# Reading an antibody interface on tRNA 2-thiouridine synthesizing protein D

The surface this antibody covers is a largely hydrophobic stretch of helix, edged with glutamates and bordered by strands and loops. It belongs to tRNA 2-thiouridine synthesizing protein D from Umboniibacter, and the binder is an Fv, a pair of heavy and light variable domains. All structures and binding effects here are computed, so treat them as plausible guesses rather than measurements.

Target sequence: MKFSLLISCAPQLSEMHHNALSFAQAVLDSGHTLESVFFWGEGTSTALKTSVSPRDEHDAATLWRDIAALGGTDLNVCIASATRRGILNKSEAKRHDLPDATVASGFNIVGLGALIEAELSADRVVRF

Starting Fv: VH: QVQLVESGGGVVQPGGSLRLSCAASGFTFSKTIMHWVRQVPGKGLEWVAIIFSDGEEKYYADSVQGRFTISRDNSKKTLFLRMNSLRAEDTAVYYCAKNSLEKGFPDYWGQGTLVTVSS VL: DIQMTQSPSTLSASVGDRVTITCRASQGVDKYFAWYQQKPGKAPKLLIYKATSLESGVPSRFSGSGSGTEFTLTITSLQPEDFATYYCQQIANTVTFGQGTKVEIK

Predicted complex (target, then binder):
């Protein structure tokens, strides 16, 4: 089966985000396809490269990148949510006179077309 | 056959409110992404809002953000647009449109309902 | 938002003419691009989706081409029913339409 995940919860504020990580791993461990993970709303904070974690913990972005490497999974951030939360690619940072992108490596800022495509192509879309 | 029938348009004063409805039939509404698109008579098309199939994920044009609310009732196969704080520039024909399940674009549009904002 | 600019705004043509309408996006939109036809008093109809794919029931005289930021709608032999306004659309980031191209009878 082909899965896509929608994540609207922040990694620091919700047990649901950790449930999403566990579910993603279980999808891959069960031999299913994890096509994409979309971060929107408060979930977009996962992709902020200036977020730091305590030195003895893995941050959520690193855990998601590990999932993506295993499954060939796209990690996507909704542009409408990202801009309001200061998550910018290089071109968006330049438009706002900022010195550098703020989106973490391995994450892509995408628009509605990618969200629509995921809804059309996945067998299951699971929301967290 | 696909049908989309908008209703609830009318004349309203600036600052007023209206709720538009769109009755849907002939397709699996609960699996279908829906749009509102408006057109000032004699002018071009302007997208207003999109709502995904579960009714939770929603996006708005900047011109209506904070004033309009898109919603849906999947059991009644009905799409809604609640319009608050209406302005003269909101005067338009409002179309509801369904996305194609396979193509990803609005492939069927209703006939529209006219909203006129004037004093 | 990605701005969509159509040219020309108005086009006068005769039945049988080949017409070309251009749409330029301010940023790349890939295949998140479509063309619509609208006749007076009617809702728009989808003609071309994913930049080049013909919608079911649309005559083969319509074709779409282009990629990235520049797209073209071509009608190879204009028919009386083709006098209408044509809109391009992108859904790559949000949803925006071009301002329209009115095709009028000469």
């Amino acid at each position: 089966m082909k899965f896509s995940l929608l994540i609207s919860c922040a990694p620091q504020l919700s047990e649901m985000h950790h449930n999403a990580l566990s579910f993603a791993q279980a999808v891959l461990d069960s031999g299913h396809t994890l096509e994409s993970v979309f971060f929107w709303g408060e979930g977009t904070s996962t992709a902020l490269k200036t977020s730091v974690s305590p030195r003895d913990e893995h941050d959520a972005a690193t855990l998601w990148r590990d999932i993506a490497a295993l499954g060939g999974t796209d990690l996507n951030v909704c542009i409408a949510s990202a801009t309001r939360r200061g998550i910018l690619n290089k071109s968006e940072a330049k438009r706002h006179d900022l010195p550098d992108a703020t989106v973490a490596s391995g994450f892509n800022i995408v628009g509605l077309g990618a969200l629509i495509e995921a809804e059309l192509s996945a067998d299951r879309v699971v929301r967290f | 056959q696909v049908q989309l029938v908008e209703s609830g348009g009318g004349v309203v004063q600036p600052g007023g409110s209206l709720r538009l409805s769109c009755a849907a039939s002939g397709f699996t509404f609960s699996k279908t992404i829906m749009h509102w698109v408006r057109q000032v008579p004699g002018k071009g098309l302007e997208w207003v809002a999109i709502i995904f199939s579960d009714g939770e994920e929603k996006y708005y044009a900047d011109s209506v953000q904070g004033r309009f609310t898109i919603s849906r009732d999947n059991s009644k196969k009905t799409l809604f647009l609640r319009m608050n704080s209406l302005r003269a520039e909101d005067t338009a024909v409002y179309y509801c449109a369904k996305n194609s399940l396979e193509k990803g674009f609005p492939d069927y549009w209703g006939q529209g309902t006219l909203v006129t904002v004037s004093s | 938002d990605i701005q969509m600019t159509q040219s020309p705004s108005t086009l006068s043509a005769s039945v049988g003419d080949r017409v070309t309408i251009t749409c330029r996006a301010s940023q790349g939109v890939d295949k998140y691009f479509a063309w619509y036809q609208q006749k007076p008093g009617k809702a728009p109809k989808l003609l071309i989706y994913k930049a080049t794919s013909l919608e079911s029931g649309v005559p083969s005289r319509f074709s779409g081409s282009g990629s990235g930021t520049e797209f073209t709608l071509t009608i190879t032999s204009l028919q009386p029913e083709d006098f209408a306004t044509y809109y391009c659309q992108q859904i790559a980031n949000t949803v925006t339409f071009g301002q329209g191209t009115k095709v009028e009878i000469k």

Binder residues carry H: for the heavy chain or L: for the light chain, and target residues have no prefix. Numbering runs sequentially along each chain rather than following an antibody scheme.

At the start, the heavy chain covers Leu112, Leu115 and Ile116 and reaches out to Trp40, Cys78, Glu119 and Arg127. The light chain meets the backbone of Leu112 and Gly113. Each trial is compared with the parent sequence, the best design up to that point.

## The heavy chain along the helix

Trial 1 puts histidine in place of H:Ile33 in CDR-H1, which packs against Ile116 and Glu119, and glutamine in place of H:Asn99 in CDR-H3, which grazes Ile116. The pair is predicted to impair binding. The histidine hydrogen-bonds to Glu119 and the glutamine meets Ile116, but H:Ile50 and H:Phe52 lose Ile116, and framework residue H:Trp47 loses Leu112. The new polar contacts probably do not repay the lost hydrophobic packing.

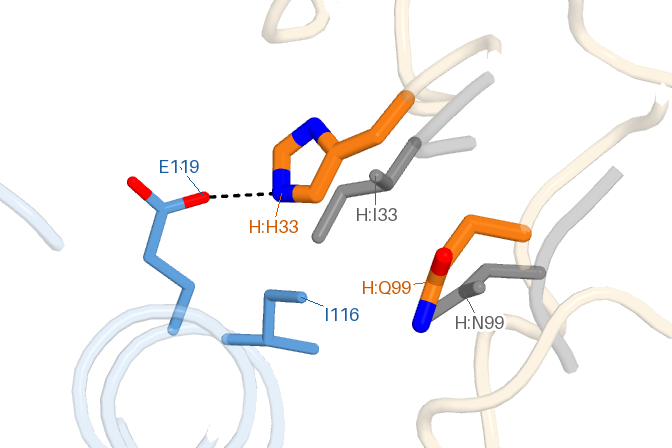
Histidine in place of H:Ile33 and glutamine in place of H:Asn99 near Ile116 and Glu119, with old side chains gray, new ones orange and target residues blue. In every panel, a dashed line is a polar contact in that particular model; a bond that most other predictions lack is treated as absent in the text.

Trial 2 tries arginine in place of the same H:Ile33, with tryptophan in place of H:Tyr59, a CDR-H2 residue lying against Cys78, Ala80, Leu112 and Leu115. The combination is computed to be favorable and becomes the parent sequence. Arginine keeps the Ile116 contact while forming a salt bridge with Glu119, as suits a long chain with a charged tip. Tryptophan adds Ile79 and Gly111, and L:Ala92 gains backbone hydrogen bonds to Leu112 and Gly113. These gains seem to outweigh a few lost contacts, including the hydrogen bond from H:Ser53 to Glu119, though this trial cannot divide the credit.

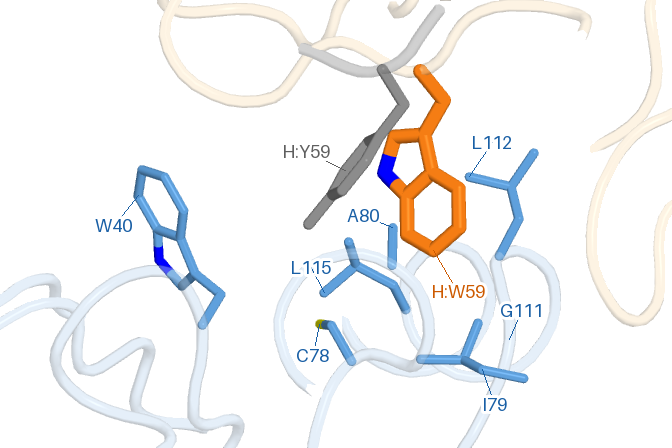
Tryptophan in place of H:Tyr59, with Cys78, Ile79, Ala80, Gly111, Leu112 and Leu115.

Trial 3 places arginine in place of H:Lys103, a CDR-H3 residue that only brushes Leu120. Predicted binding is essentially unchanged, and the parent stays. Arginine is just as peripheral, so one positive side chain apparently serves as well as the other.

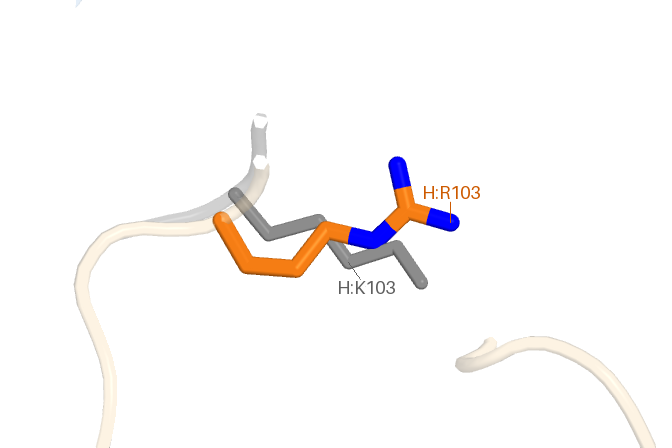
Arginine in place of H:Lys103, with no target residue close enough to draw.

Trial 4 combines valine in place of H:Phe52, glutamine in place of H:Glu57 and tryptophan in place of H:Leu101. The CDR-H2 phenylalanine covers Leu112, Leu115, Ile116 and Glu119, while the other two residues skim Trp40 and Leu120, respectively. The set is predicted to impair binding severely. The variant has no reliable modelled placement, so its contacts cannot be read. Shrinking the central ring is a plausible cause, but it is not tested alone.

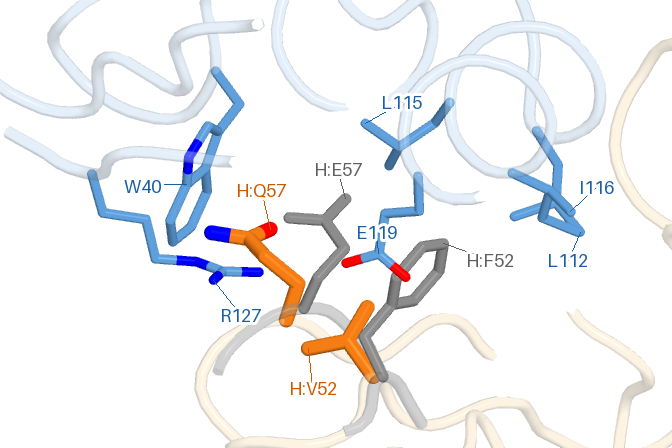
Valine in place of H:Phe52 and glutamine in place of H:Glu57, overlaid on the parent's pose near Trp40, Leu112, Leu115, Ile116 and Glu119.

Trial 5 makes a single edit at that central position, lysine in place of H:Phe52. It is computed to be unfavorable. Lysine forms a salt bridge with Glu119 but gives up the ring's packing on Leu112, Leu115 and Ile116. Glu119 already has a partner in H:Arg33, so a second charge probably offers less than the hydrophobic cover it replaces.

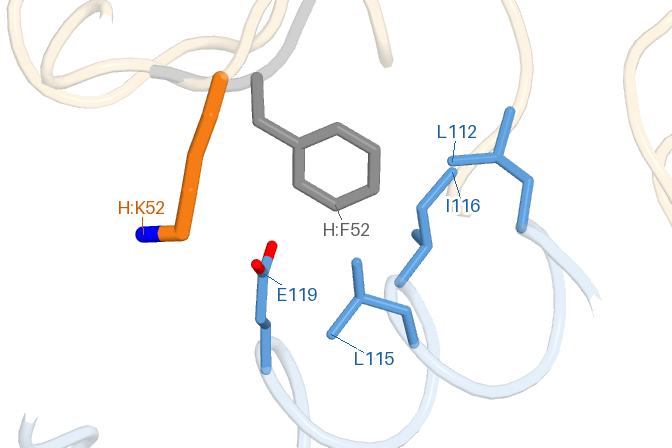
Lysine in place of H:Phe52, with Leu112, Leu115, Ile116 and Glu119.

## Where the CDR3 loops meet the target

Trial 6 introduces valine in place of both H:Asn99 and H:Glu102, which lightly touch Ile116 and Leu120, respectively. Together they are predicted to impair binding greatly. H:Val99 finds no lasting contact, H:Val102 stays marginal, and L:Ala92 loses both backbone hydrogen bonds to the target. The original polar residues may help shape CDR-H3 and, through it, position the neighboring light chain.

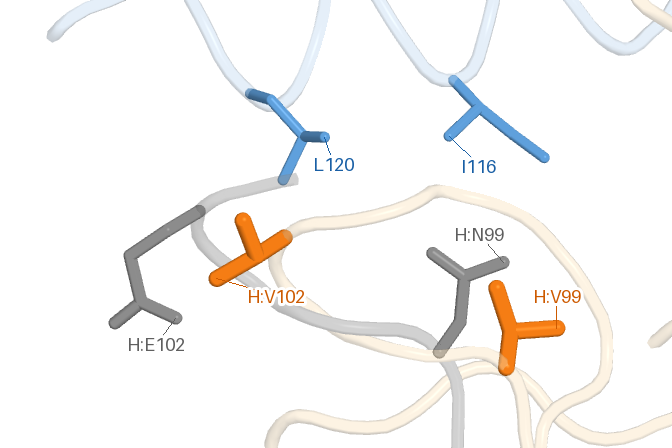
Valine in place of H:Asn99 and H:Glu102, near Ile116 and Leu120.

Trial 7 sets methionine in place of L:Ile91, whose backbone in CDR-L3 hydrogen-bonds to Gly113. The edit is computed to be neutral and is not kept. Methionine preserves that bond and reaches Leu112 and Ile116, while L:Ala92 loses its bond to Gly113. The gain and loss may roughly cancel.

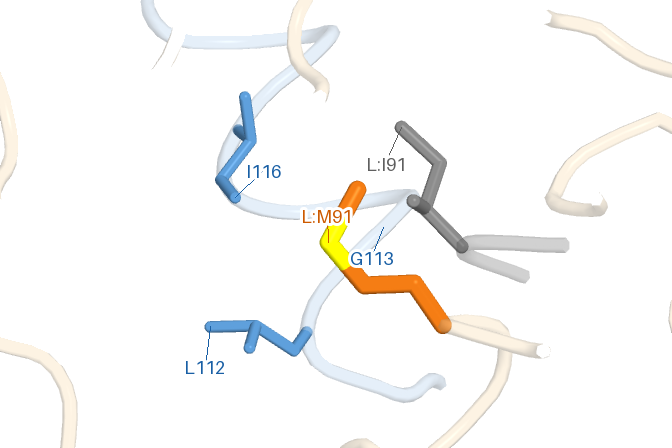
Methionine in place of L:Ile91, with Leu112, Gly113 and Ile116.

## CDR-H2 and the light-chain edge

Trial 8 takes one edit from trial 4 on its own: glutamine in place of H:Glu57, which has only glancing contact with Trp40. This is predicted to improve binding, and it joins the parent sequence. Glutamine packs against Trp40 and Leu115, and H:Glu56 now meets Arg127, although L:Tyr32 loses its packing on Glu117. An uncharged side chain is probably easier to settle against this hydrophobic patch. Notice that a poor combination can conceal a useful edit.

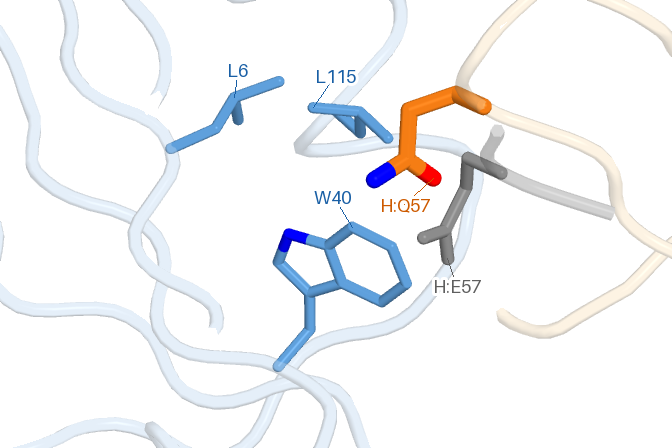
Glutamine in place of H:Glu57, with Leu6, Trp40 and Leu115.

Trial 9 pairs glutamine in place of H:Asp54, here just within reach of Arg127, with phenylalanine in place of H:Trp59, which contacts Cys78, Gly111, Leu112 and Leu115. The result is computed to be strongly unfavorable. The glutamine has no stable contact, the smaller ring misses Gly111, and H:Glu56 comes close to the like-charged Glu119. Reduced packing and poorer charge matching may both contribute.

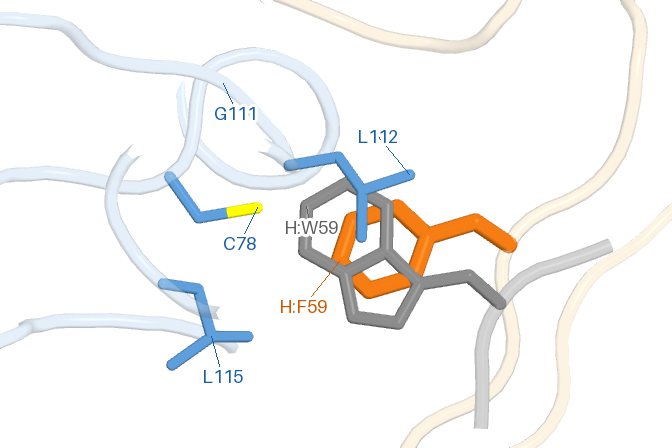
Phenylalanine in place of H:Trp59, with Cys78, Gly111, Leu112 and Leu115.

Trial 10 brings leucine in place of L:Tyr32, threonine in place of L:Ala92 and valine in place of L:Asn93. The CDR-L1 tyrosine rests on Gly113. Both CDR-L3 residues hydrogen-bond through their backbones to Leu112, and the alanine also to Gly113. The trio is predicted to improve binding, and all three edits are carried forward. Leucine packs on Gly113 and Glu117 and the backbone bonds persist, while H:Trp59 loses Leu115. The branched threonine and valine might steady the loop, but these small contact changes do not clearly explain the gain.

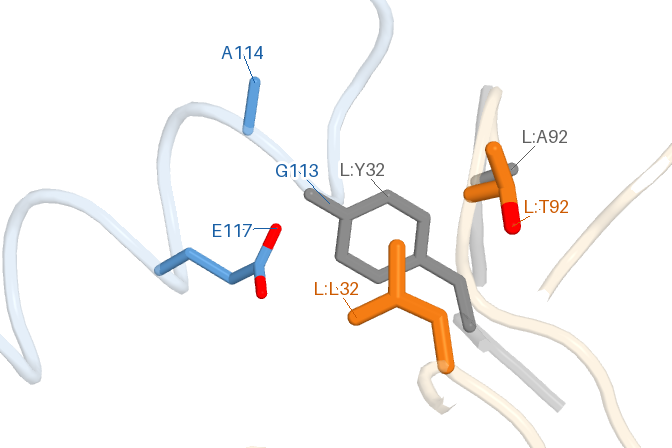
Threonine in place of L:Ala92 and leucine in place of L:Tyr32, near Gly113, Ala114 and Glu117.

Trial 11 restores tyrosine in place of H:Trp59, which now lies against Cys78, Gly111 and Leu112. The reversal is computed to be unfavorable. Tyrosine touches Cys78, Leu112 and Leu115 but, like phenylalanine, misses Gly111. This single edit shows a predicted preference for tryptophan, probably because its broader ring system reaches the glycine.

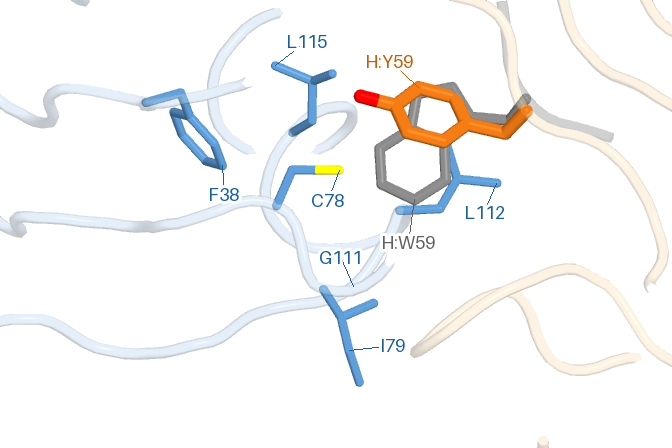
Tyrosine in place of H:Trp59, with Cys78, Gly111, Leu112 and Leu115.

Trial 12 tests isoleucine in place of H:Gln57, which sits against Trp40 and Leu115. Predicted binding holds about level, so glutamine remains. Isoleucine makes the same contacts, suggesting that uncharged packing matters more here than the amide group.

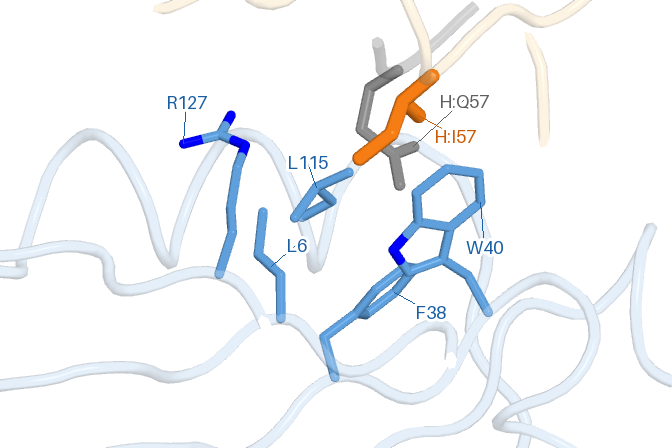
Isoleucine in place of H:Gln57, with Phe38, Trp40, Leu115 and Arg127.

## Around CDR-L3 and the heavy-chain loops

Trial 13 uses valine in place of H:Ser100, at the fringe of Leu120, and serine in place of L:Ile91, the backbone partner of Gly113. These edits are predicted to impair binding. The backbone bond survives, but the valine makes no consistent contact, and H:Arg33 loses Ile116 as L:Leu32 gains it. Removing bulk at L:91 may rearrange the packing, though the valine could also be responsible.

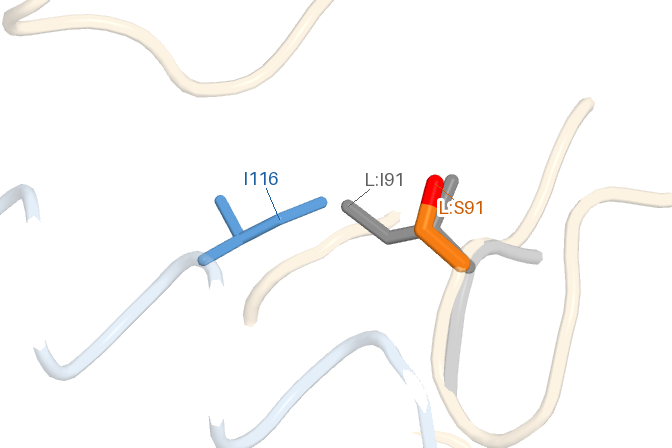
Serine in place of L:Ile91, beside Ile116.

Trial 14 returns glutamate in place of H:Gln57, over Trp40 and Leu115, and adds leucine in place of L:Ile91, bonded to Gly113. The pair is computed to be highly unfavorable. Glutamate keeps Trp40 but loses Leu115, consistent with trial 8 and a cost for negative charge here. Leucine retains the backbone bond, and its share of the loss is unknown.

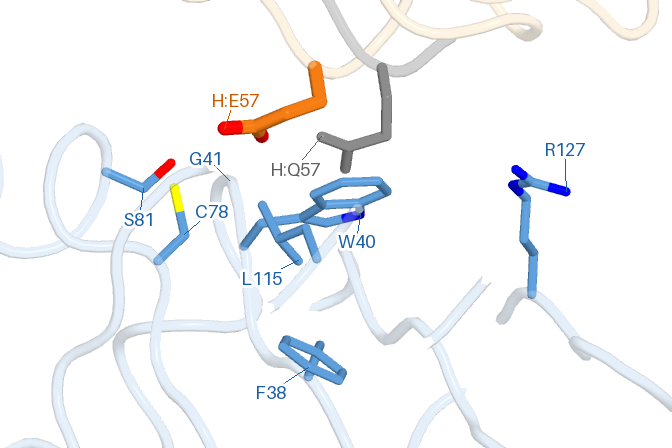
Glutamate in place of H:Gln57, with Phe38, Trp40, Leu115 and Arg127.

Trial 15 has threonine in place of H:Leu101 and arginine in place of H:Lys103, both at the outskirts of Leu120. Binding is predicted to stay much the same, and neither edit is adopted. Both new side chains remain on the margin, which probably explains the tolerance.

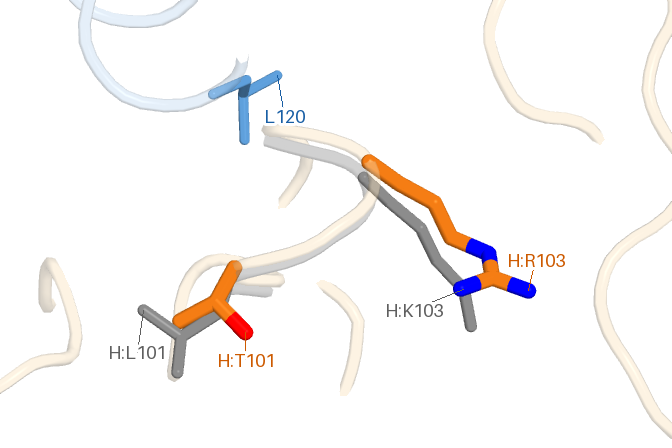
Threonine in place of H:Leu101 and arginine in place of H:Lys103, near Leu120.

Trial 16 combines proline in place of H:Arg33, alanine in place of H:Ile50 and arginine in place of L:Thr92. The original residues supply, respectively, the Glu119 salt bridge with Ile116 packing, a CDR-H2 contact with Leu112, and backbone bonds to Leu112 and Gly113. A large impairment of binding is predicted. No dependable arrangement of the complex emerges. Losing the charge pair, reducing packing and crowding CDR-L3 are all possible causes that this trial cannot separate.

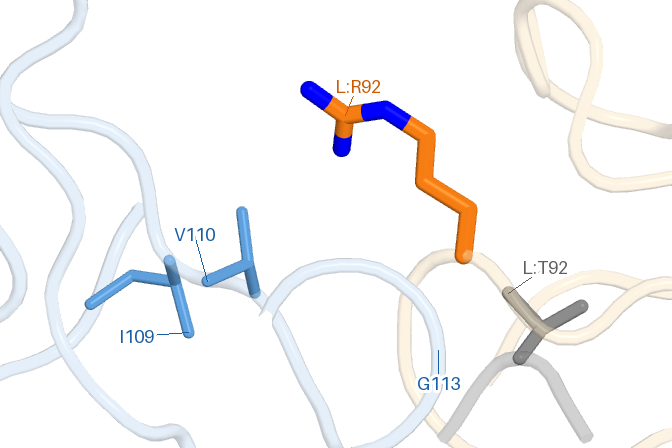
Arginine in place of L:Thr92, near Ile109, Val110 and Gly113.

## What the target surface asks for

The best design overall comes from trial 10 and carries H:Arg33, H:Gln57, H:Trp59, L:Leu32, L:Thr92 and L:Val93. It is predicted to bind far better than the starting Fv, with a confidently modelled interface.

Final Fv: VH: QVQLVESGGGVVQPGGSLRLSCAASGFTFSKTRMHWVRQVPGKGLEWVAIIFSDGEQKWYADSVQGRFTISRDNSKKTLFLRMNSLRAEDTAVYYCAKNSLEKGFPDYWGQGTLVTVSS VL: DIQMTQSPSTLSASVGDRVTITCRASQGVDKLFAWYQQKPGKAPKLLIYKATSLESGVPSRFSGSGSGTEFTLTITSLQPEDFATYYCQQITVTVTFGQGTKVEIK

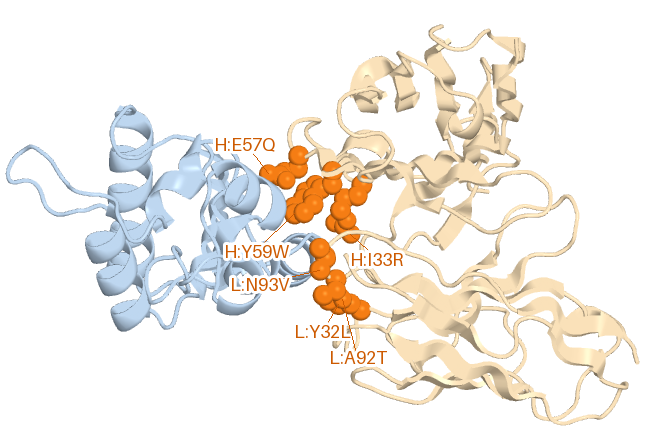
The whole final complex, with the target pale blue, the binder pale orange and side chains that differ from the start as orange spheres.

The predictions favor hydrophobic cover for Leu112, Leu115 and Ile116, supplied by phenylalanine at H:52 with help from H:Ile50. They favor tryptophan at H:59, spanning Cys78, Gly111 and Leu112, and an uncharged glutamine or isoleucine at H:57, against Trp40 and Leu115.

Around this core, the favored design pairs H:Arg33 with Glu119 and H:Asp54 with Arg127, though neither residue is tested alone. On the light chain, L:Leu32 packs on Gly113 and Glu117, while L:91 through L:93 hydrogen-bond to the backbone of Leu112 and Gly113. Isoleucine and methionine fare alike at L:91.

The predictions argue against trading the H:52 ring for a charge, shrinking the H:59 ring or putting glutamate at H:57. CDR-H3 tolerates modest edits at H:101 and H:103, but paired valines at H:99 and H:102 are best avoided, even though those positions have little direct contact with the target.